# Editing an antibody Fv against a DUF2622 domain-containing protein

This site on a DUF2622 domain-containing protein from Enterobacteriaceae posed a problem of charge. Its helical surface and loops were crowded with carboxylates, which give up their water reluctantly unless a binder supplies hydrogen bonds or positive charges in return. All structures and outcomes here were computed, and none was checked by experiment.

Target sequence: MAKFTVRVELHGAGDSHYDALYEAMAAEGFTKTITSVSGVVYDLPHGEYNYSSEESVGEVRTKVSAIADKIISNSVLVTRSSGRSWVGLDETDEE

Starting design: VH: QVQLQQPGAELVKPGASVKLSCKASGYLFIYGPMNWVKQRPGQGLEWIGNIYPKKLKTNYNEKFKRKATLTVDTSSSTAYMQLSSLTSDDSAVYYCVRDSHYYYSLSYWGQGTLVTVSA VL: DIVMTQAAPSVSVTPGESVSISCRSSKSLLKSNGNNRLYWFLQRPGQSPQLLIYRASNRASGVPDRFSGSGSGTAFTLRISRVEAEDVGVYYCLQLEQKPPTFGAGTKLELK

This is the structural model for those sequences.
């Protein structure tokens, strides 16, 4: 299982577009959260998602682009991650 | 677009119960909590509680724990709040409110249901 | 529970002038990451509350730049410059730092 960090920037978008993006991504198994090694769950920055699969980075990018294109004009970056580190994120109380 | 549809008014008798509905559309119902907020005429706002439809997890303000019961029907994308043992203090407007994932805050409000408790 | 205090129940302002509305919390709303879990809402007559400011100082989408939020910790201010008729209503602060979320009692803005 590879881990992916996904960044989606929606162009000319407001809050409702990003809310719709989150829900469409969640329906495809992407989460807006990341879990620390100690088990604490944090919210990623807006437009960033966590995903795990056996897919290639290109396949994940194609999937994400298809989701985002249904919402509004966008830019997508998918990174296959060997590690992630963060500061300044809020703990989530979502699942 | 997110829409939360609530009935405009309910007239009920003291001691009875009422079940308020909130029909959601324009988003994926199970991917966030539904909150309920009370506003008495000319007074401030009080958070009653919320329900997470996916796990059916509820969180209540202690003040309302014995007054309100939150449920959902995911097949109809509808949230419910039952208010029991009604008194004149329960006469208020009740809003259903959905969080915005973008603002991490109470951003999508229904138009509210005016509950009037009178003999 | 965190108590949110809006000391002024109402303010009157001449159209085109500026006004400030205060909100205090009984506990700090400041997180270690620098975010304050403080929000401002406007409820216009006959309408549901509308989010204006999130995390103390950030305008929500579509909110004019004449609205600004400031403050940190336990003391917060909403400033409205060049007040217009559409700004009439009740302004509430909300904290989301500690459950249960709690609102201030509101400050009604009226035009002279």
């Amino acid at each position: 299982m590879a881990k992916f960090t996904v960044r989606v920037e929606l162009h000319g978008a407001g809050d409702s577009h990003y809310d719709a993006l989150y829900e469409a991504m969640a329906a495809e198994g992407f989460t807006k959260t990341i879990t620390s090694v100690s088990g604490v769950v944090y919210d990623l920055p807006h437009g960033e998602y966590n995903y795990s699969s056996e897919e290639s980075v290109g396949e994940v990018r194609t999937k994400v682009s298809a989701i985002a294109d249904k919402i509004i004009s966008n830019s997508v970056l998918v990174t296959r991650s060997s590690g992630r580190s963060w500061v300044g994120l809020d703990e989530t109380d979502e699942e | 677009q997110v829409q939360l549809q609530q009935p405009g008014a309910e007239l009920v008798k003291p001691g009875a119960s009422v079940k308020l509905s909130c029909k959601a559309s324009g988003y994926l119902f199970i991917y966030g909590p539904m909150n309920w907020v009370k506003q008495r005429p000319g007074q401030g706002l009080e958070w009653i509680g919320n329900i997470y439809p996916k796990k059916l997890k509820t969180n209540y303000n202690e003040k309302f724990k014995r007054k309100a019961t939150l449920t959902v029907d995911t097949s109809s994308s509808t949230a419910y709040m039952q208010l029991s043992s009604l008194t004149s203090d329960d006469s208020a407007v009740y809003y259903c409110v959905r969080d915005s994932h973008y603002y991490y805050s109470l951003s999508y409000w229904g138009q509210g249901t005016l509950v009037t408790v009178s003999a | 529970d965190i108590v949110m205090t809006q000391a002024a129940p109402s303010v009157s302002v001449t159209p085109g002038e500026s006004v400030s509305i205060s909100c205090r919390s009984s506990k700090s709303l400041l997180k270690s990451n620098g975010n304050n879990r403080l929000y401002w809402f406007l409820q216009r007559p006959g309408q549901s509350p509308q989010l204006l400011i999130y995390r103390a100082s950030n305008r929500a989408s579509g909110v004019p730049d004449r609205f600004s939020g400031s403050g940190s910790g336990t003391a917060f201010t909403l400033r409205i410059s060049r007040v217009e008729a559409e700004d009439v209503g009740v302004y509430y602060c909300l904290q989301l730092e500690q459950k249960p979320p709690t609102f201030g009692a509101g400050t009604k803005l009226e035009l002279k």

HC and LC mark the binder's heavy and light chains, and residues without either label belong to the target. Numbering runs sequentially along each chain.

## HC S100D

HC Ser100, in CDR-H3, hydrogen-bonded to Asp19 on the target's helical surface. Scoring S100D suggested far poorer predicted binding, and the mutant had no reliable pose. A larger, negative side chain probably met repulsion where the hydroxyl had found a partner.

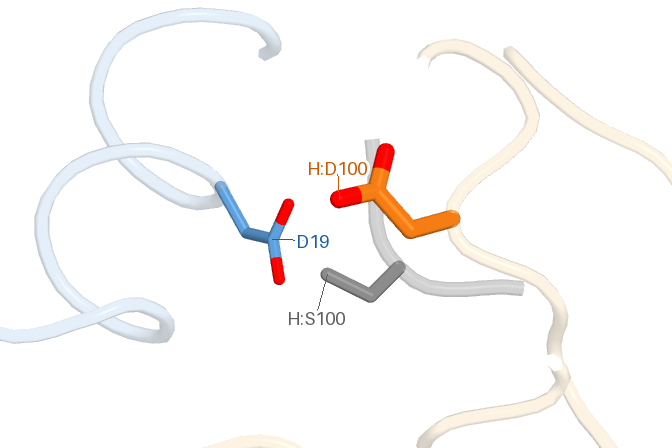
HC S100D overlaid on the earlier pose, with the old side chain gray, the new one orange and target Asp19 blue. The close-ups each come from a single predicted structure, whose polar contacts are dashed; some don't hold up in repeat predictions, and the text doesn't count them.

## HC H101I + LC K99R

HC His101, in CDR-H3, lay against Asp19, Tyr22 and Glu23, hydrogen-bonding to Glu23 and, through backbone, to Asp19. LC Lys99, in CDR-L3, had no lasting contact. With both edits applied, binding was predicted to drop sharply. No dependable pose emerged. Losing the polar ring was a plausible cause, though neither edit was isolated here.

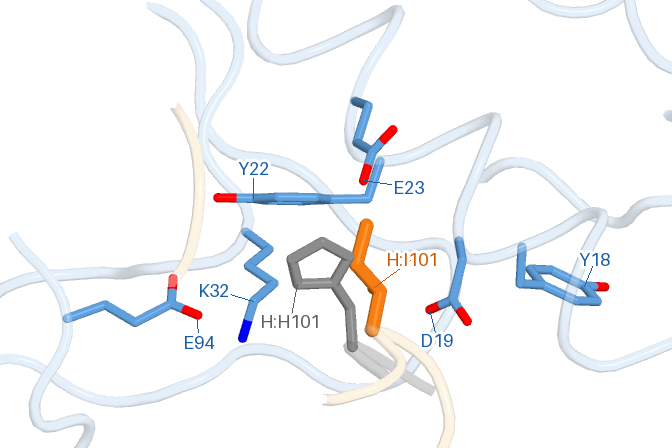
HC H101I overlaid on the earlier pose, near target Asp19, Tyr22 and Glu23.

## HC K55S + HC S100L

HC Lys55, in CDR-H2, had no regular partner, while HC Ser100 bonded to Asp19. Predicted affinity following these edits turned out much lower. The mutant could not be placed with confidence, perhaps because leucine brought bulk and no donor to a carboxylate.

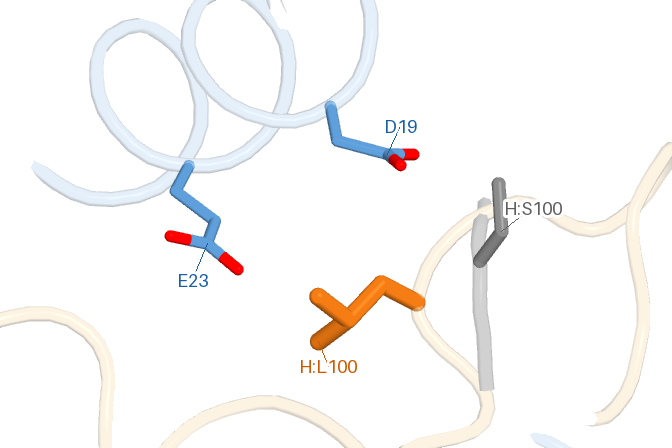
HC S100L overlaid on the earlier pose, with target Asp19 and Glu23.

## HC H101N + LC N33S

HC His101 spanned Asp19, Tyr22 and Glu23, and LC Asn33, in CDR-L1, touched Gly88 and hydrogen-bonded to Asp90. Modelling the pair suggested poorer binding. The pose was uncertain. Asparagine may have covered the helix less well than histidine, but the two effects could not be separated.

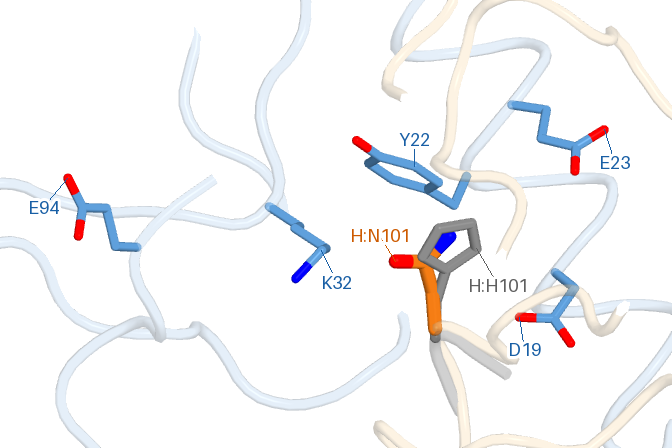
HC H101N near target Asp19, Tyr22 and Glu23.

## HC Y27Q + HC S100T

HC Tyr27, in CDR-H1, rested against Glu23, and HC Ser100 bonded to Asp19. When both were replaced, predicted binding fell steeply, leaving no trustworthy pose. Threonine kept a hydroxyl, so its extra methyl or the missing aromatic ring may have been responsible.

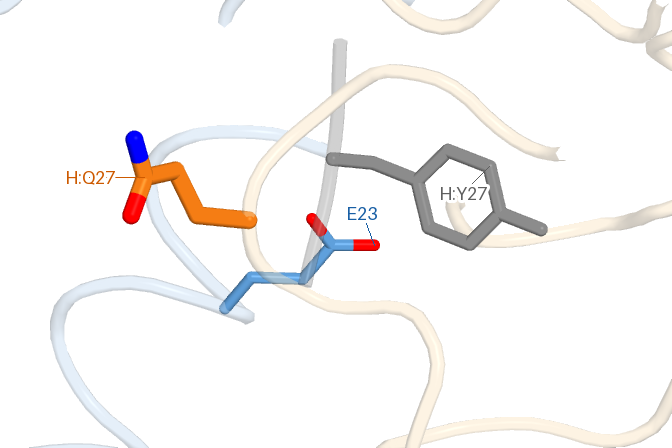
HC Y27Q overlaid on the earlier pose, beside target Glu23.

## LC N33Y

LC Asn33 met a target loop at Gly88 and Asp90. Computed affinity following N33Y came out lower. The new contacts were unresolved, but tyrosine was probably too large for a position so close to that loop.

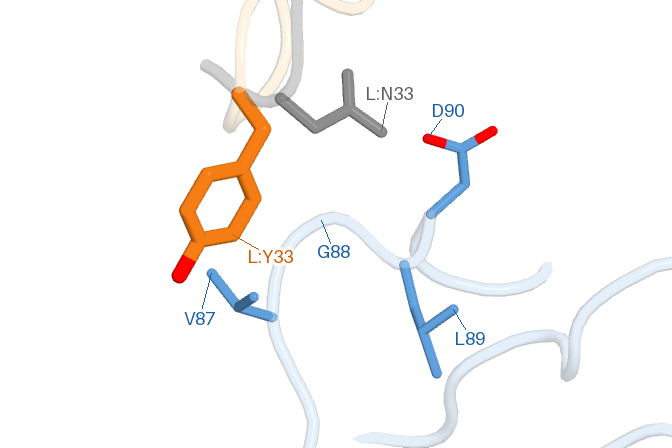
LC N33Y with target Val87, Gly88, Leu89 and Asp90.

## HC L56G + HC S105A

Neither HC Leu56 in CDR-H2 nor HC Ser105 in CDR-H3 touched the target consistently. Scoring these edits suggested weaker predicted binding. The pose became uncertain, and direct contacts did not explain the loss.

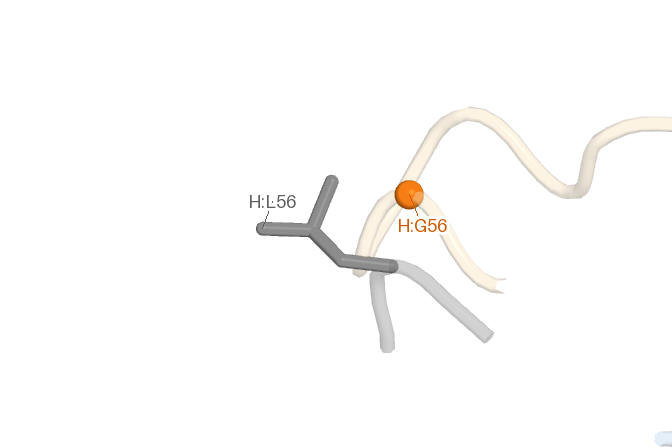
HC L56G, with no target residue close enough to draw.

## HC Y31I + HC Y102N

HC Tyr31, in CDR-H1, leaned on Glu23 and Ala26. HC Tyr102, in CDR-H3, nestled among Asp15, Tyr18 and His46, with backbone hydrogen bonds to Asp19 and His46. With both edits in place, binding was predicted to go down. No firm pose was found, and removing two rings likely cost packing surface.

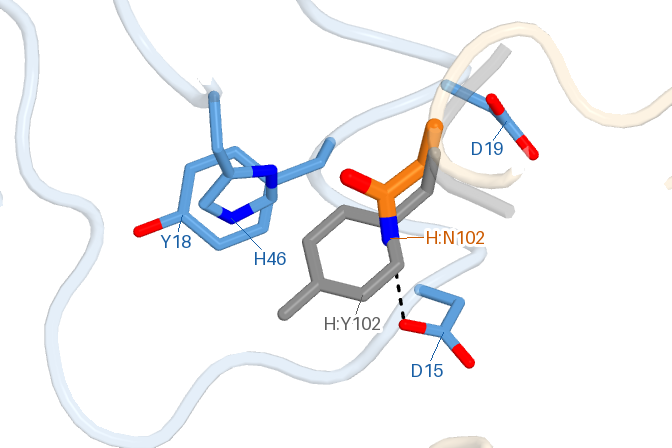
HC Y102N with target Asp15, Tyr18, Asp19 and His46.

## HC Y31F + HC Y102S

The same tyrosines covered opposite ends of the helical patch, near Ala26 and Asp15 respectively. Modelled affinity following this pair turned out lower, with the pose in doubt. Keeping a ring at HC position 31 was therefore not enough when its hydroxyl and the other ring were gone.

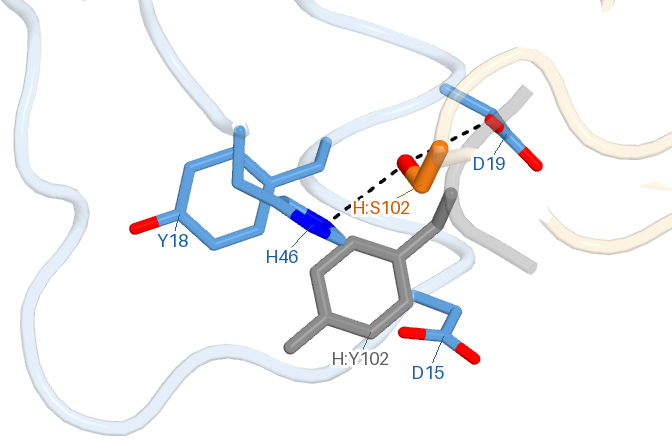
HC Y102S with target Asp15, Tyr18, Asp19 and His46.

## HC Y31T + HC Y102H

This mutant again replaced HC Tyr31, beside Glu23, and HC Tyr102, beside Tyr18 and His46. Modelling it suggested far poorer binding and gave no credible pose. The three pairs implied that at least one tyrosine mattered, without showing which.

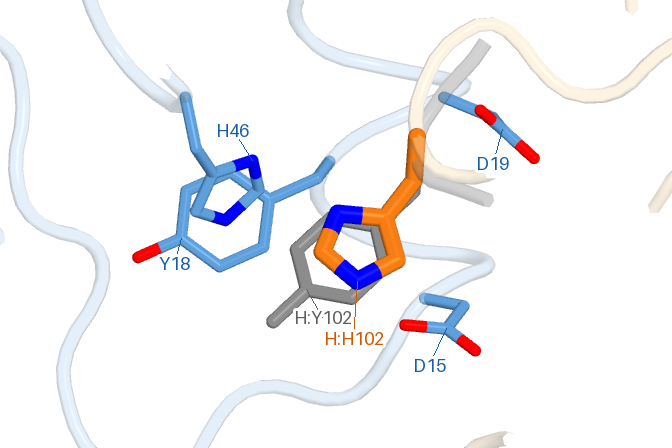
HC Y102H with target Asp15, Tyr18, Asp19 and His46.

## LC K31R

The running best was still the starting design, where LC Lys31 in CDR-L1 had no stable partner. With K31R applied, predicted binding rose greatly, and this mutant became the running best. The arginine formed a salt bridge with Asp93 and a hydrogen bond to the Glu91 backbone, while HC Tyr104 gained contact with Lys32. Since the charge was unchanged, guanidinium's reach and multiple donors probably made the difference.

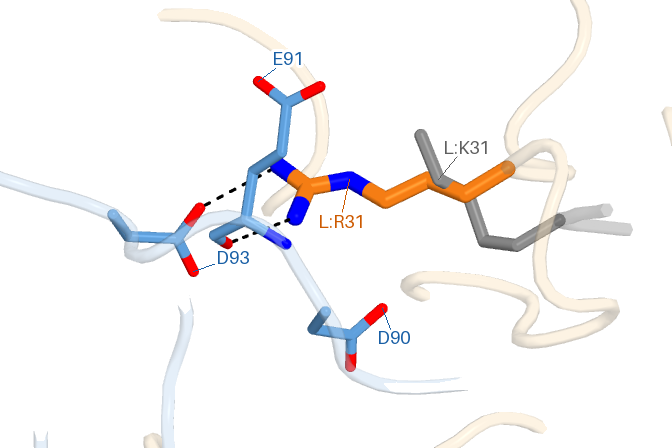
LC K31R with target Asp90, Glu91 and Asp93.

## HC P33R + LC N33S

HC Pro33, in CDR-H1, made no persistent contact, and LC Asn33 hydrogen-bonded to Asp90 and the Gly88 backbone. Predicted affinity following these edits turned out higher, and both joined the running best.

HC Arg33 only grazed Glu95. LC Ser33 kept the Asp90 bond and fitted against Gly88, Leu89 and Asp90. Elsewhere, HC Arg98 gained a salt bridge with Asp19 and LC Lys99 a bond to the Glu94 backbone, while HC His101 lost bonds to Glu23 and Lys32, and HC Tyr104 its Lys32 contact. Added positive charge, a closer loop fit or both may have helped. The earlier loss with N33S now seemed more likely due to H101N, although the background differed.

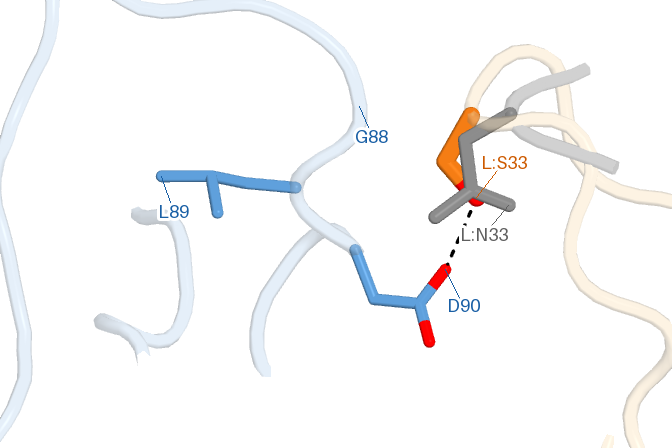
LC N33S with target Gly88, Leu89 and Asp90.

## HC S100K + HC H101R

HC Ser100 still bonded to Asp19, and HC His101 lay across Asp19, Tyr22 and Glu23. Scoring the pair suggested much poorer predicted binding than the running best. No settled pose emerged. Despite their complementary charge, the long side chains probably did not fit against the helix.

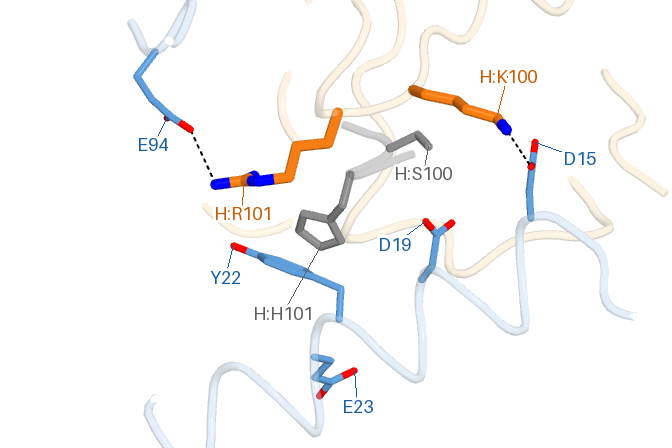
HC S100K + HC H101R near target Asp15, Asp19, Tyr22 and Glu23.

## HC R98K + LC L96N

HC Arg98, in CDR-H3, formed salt bridges with Asp19 and Glu23, while LC Leu96, in CDR-L3, brushed Asp93. With both edits applied, predicted binding went up, giving a new running best. HC Lys98 kept only the Glu23 bridge, and LC Asn96 remained marginal to Asp93. HC His101 regained its Glu23 bond, and LC Lys99 lost its bond to Glu94. The contacts did not clearly explain the gain or assign it to either edit.

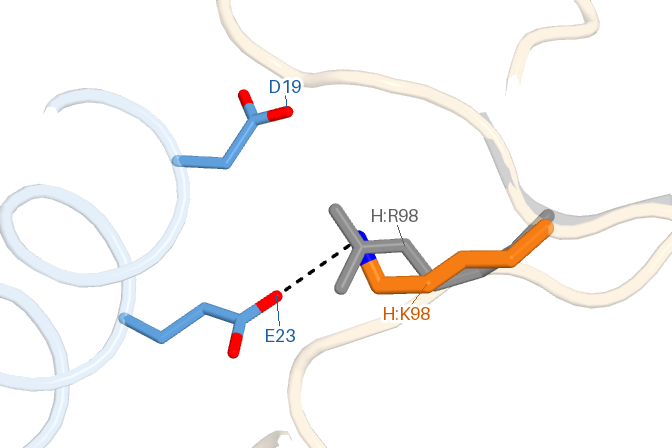
HC R98K with target Asp19 and Glu23.

## HC K98H + LC R31H

HC Lys98 paired with Glu23, and LC Arg31 held Glu91 and Asp93. Computed affinity following these edits was far lower, with no reliable pose. Histidine, shorter and mostly neutral, probably sustained neither salt bridge.

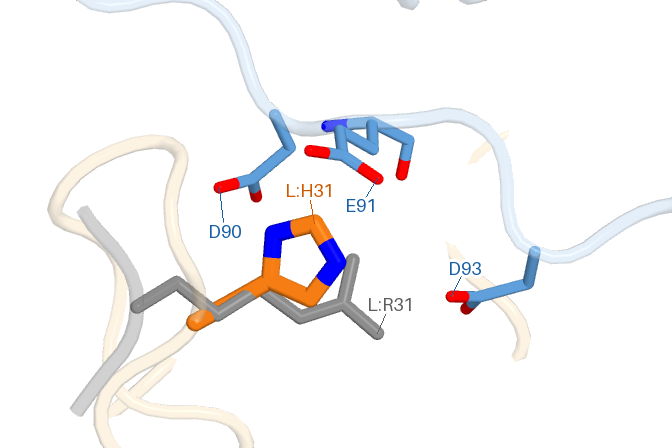
LC R31H overlaid on the earlier pose, with target Asp90, Glu91 and Asp93.

## HC D99P + LC S32R

HC Asp99 in CDR-H3 and LC Ser32 in CDR-L1 both lacked regular target contacts. Modelling the edits suggested poorer binding. Neither new residue engaged the target. LC Arg37 gained a salt bridge with Asp90, but LC Ser33 lost touch with Gly88 and Leu89, possibly reflecting altered loop shapes.

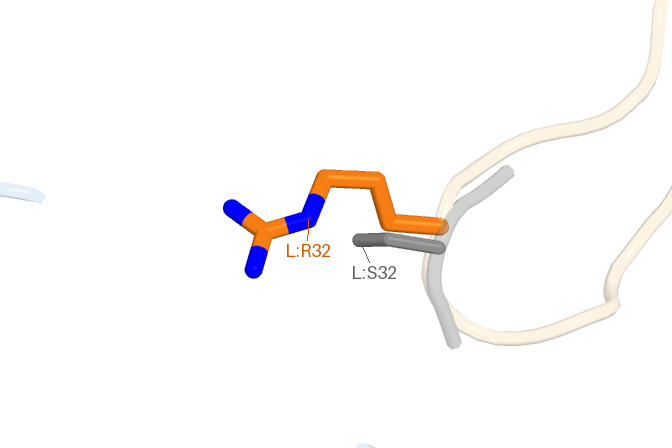
LC S32R, with no target residue close enough to draw.

## LC K99R

LC Lys99 had no consistent partner in the running best. With K99R alone, predicted binding stayed about flat, and the edit was not kept. The arginine hydrogen-bonded to the backbone of Glu94 and Glu95, but restraining the target's chain end may have offset the benefit. This also hinted that H101I had driven the earlier loss when the two were paired.

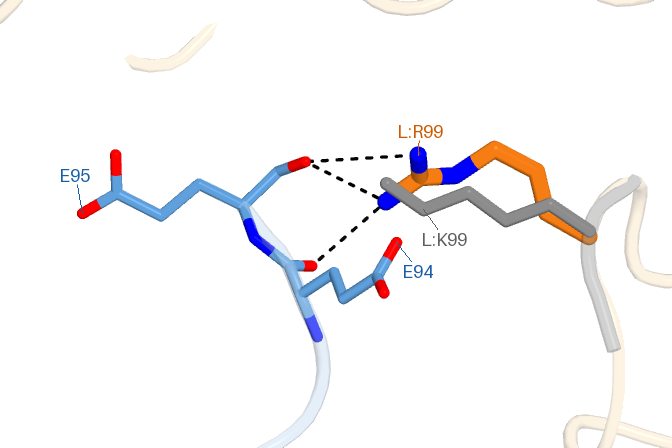
LC K99R with target Glu94 and Glu95.

## HC P33R + HC R98K + LC K31R + LC N33S + LC L96N

The best design overall carried these five edits. It had a confidently modelled interface and was predicted to bind far better than the start.

Final design: VH: QVQLQQPGAELVKPGASVKLSCKASGYLFIYGRMNWVKQRPGQGLEWIGNIYPKKLKTNYNEKFKRKATLTVDTSSSTAYMQLSSLTSDDSAVYYCVKDSHYYYSLSYWGQGTLVTVSA VL: DIVMTQAAPSVSVTPGESVSISCRSSKSLLRSSGNNRLYWFLQRPGQSPQLLIYRASNRASGVPDRFSGSGSGTAFTLRISRVEAEDVGVYYCLQNEQKPPTFGAGTKLELK

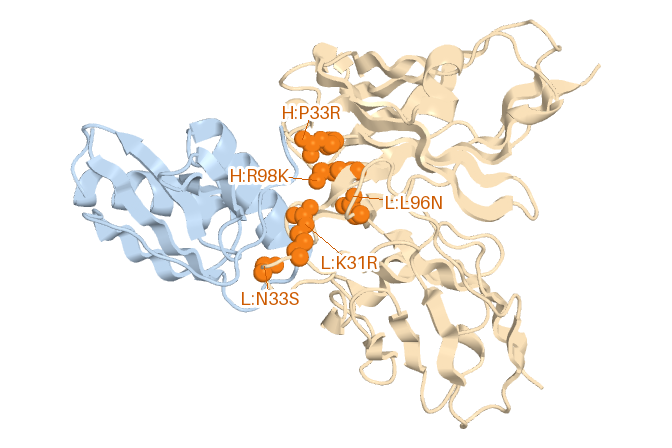
The whole final complex, with the target pale blue, the binder pale orange and side chains that differ from the start as orange spheres.

## What this target wanted from a binder

At the helical patch, the predictions favored close-fitting polar and aromatic groups. The small hydroxyl side chain of HC Ser100 joined HC Tyr108 in bonding to Asp19, HC His101 and positively charged HC Lys98 engaged Glu23, and HC tyrosines 27, 31, 102, 103 and 104 supplied the surrounding packing.

At the acidic C-terminal stretch, they favored long cations with several donors, most clearly LC Arg31 for Glu91 and Asp93. In the final model, HC Arg33 paired with Glu94, LC Arg37 with Asp93 and LC Arg55 with Asp90, while a small polar residue suited LC position 33.

The predictions argued against acid at HC position 100 and a large ring at LC position 33. On the evidence of paired edits, they also disfavored enlarging HC Ser100, replacing HC His101, removing HC Tyr31 and HC Tyr102 together, and trading the salt-bridging cations for histidine. Added positive charge was not enough in itself, and seemed useful only where the side chain had room and could reach a partner.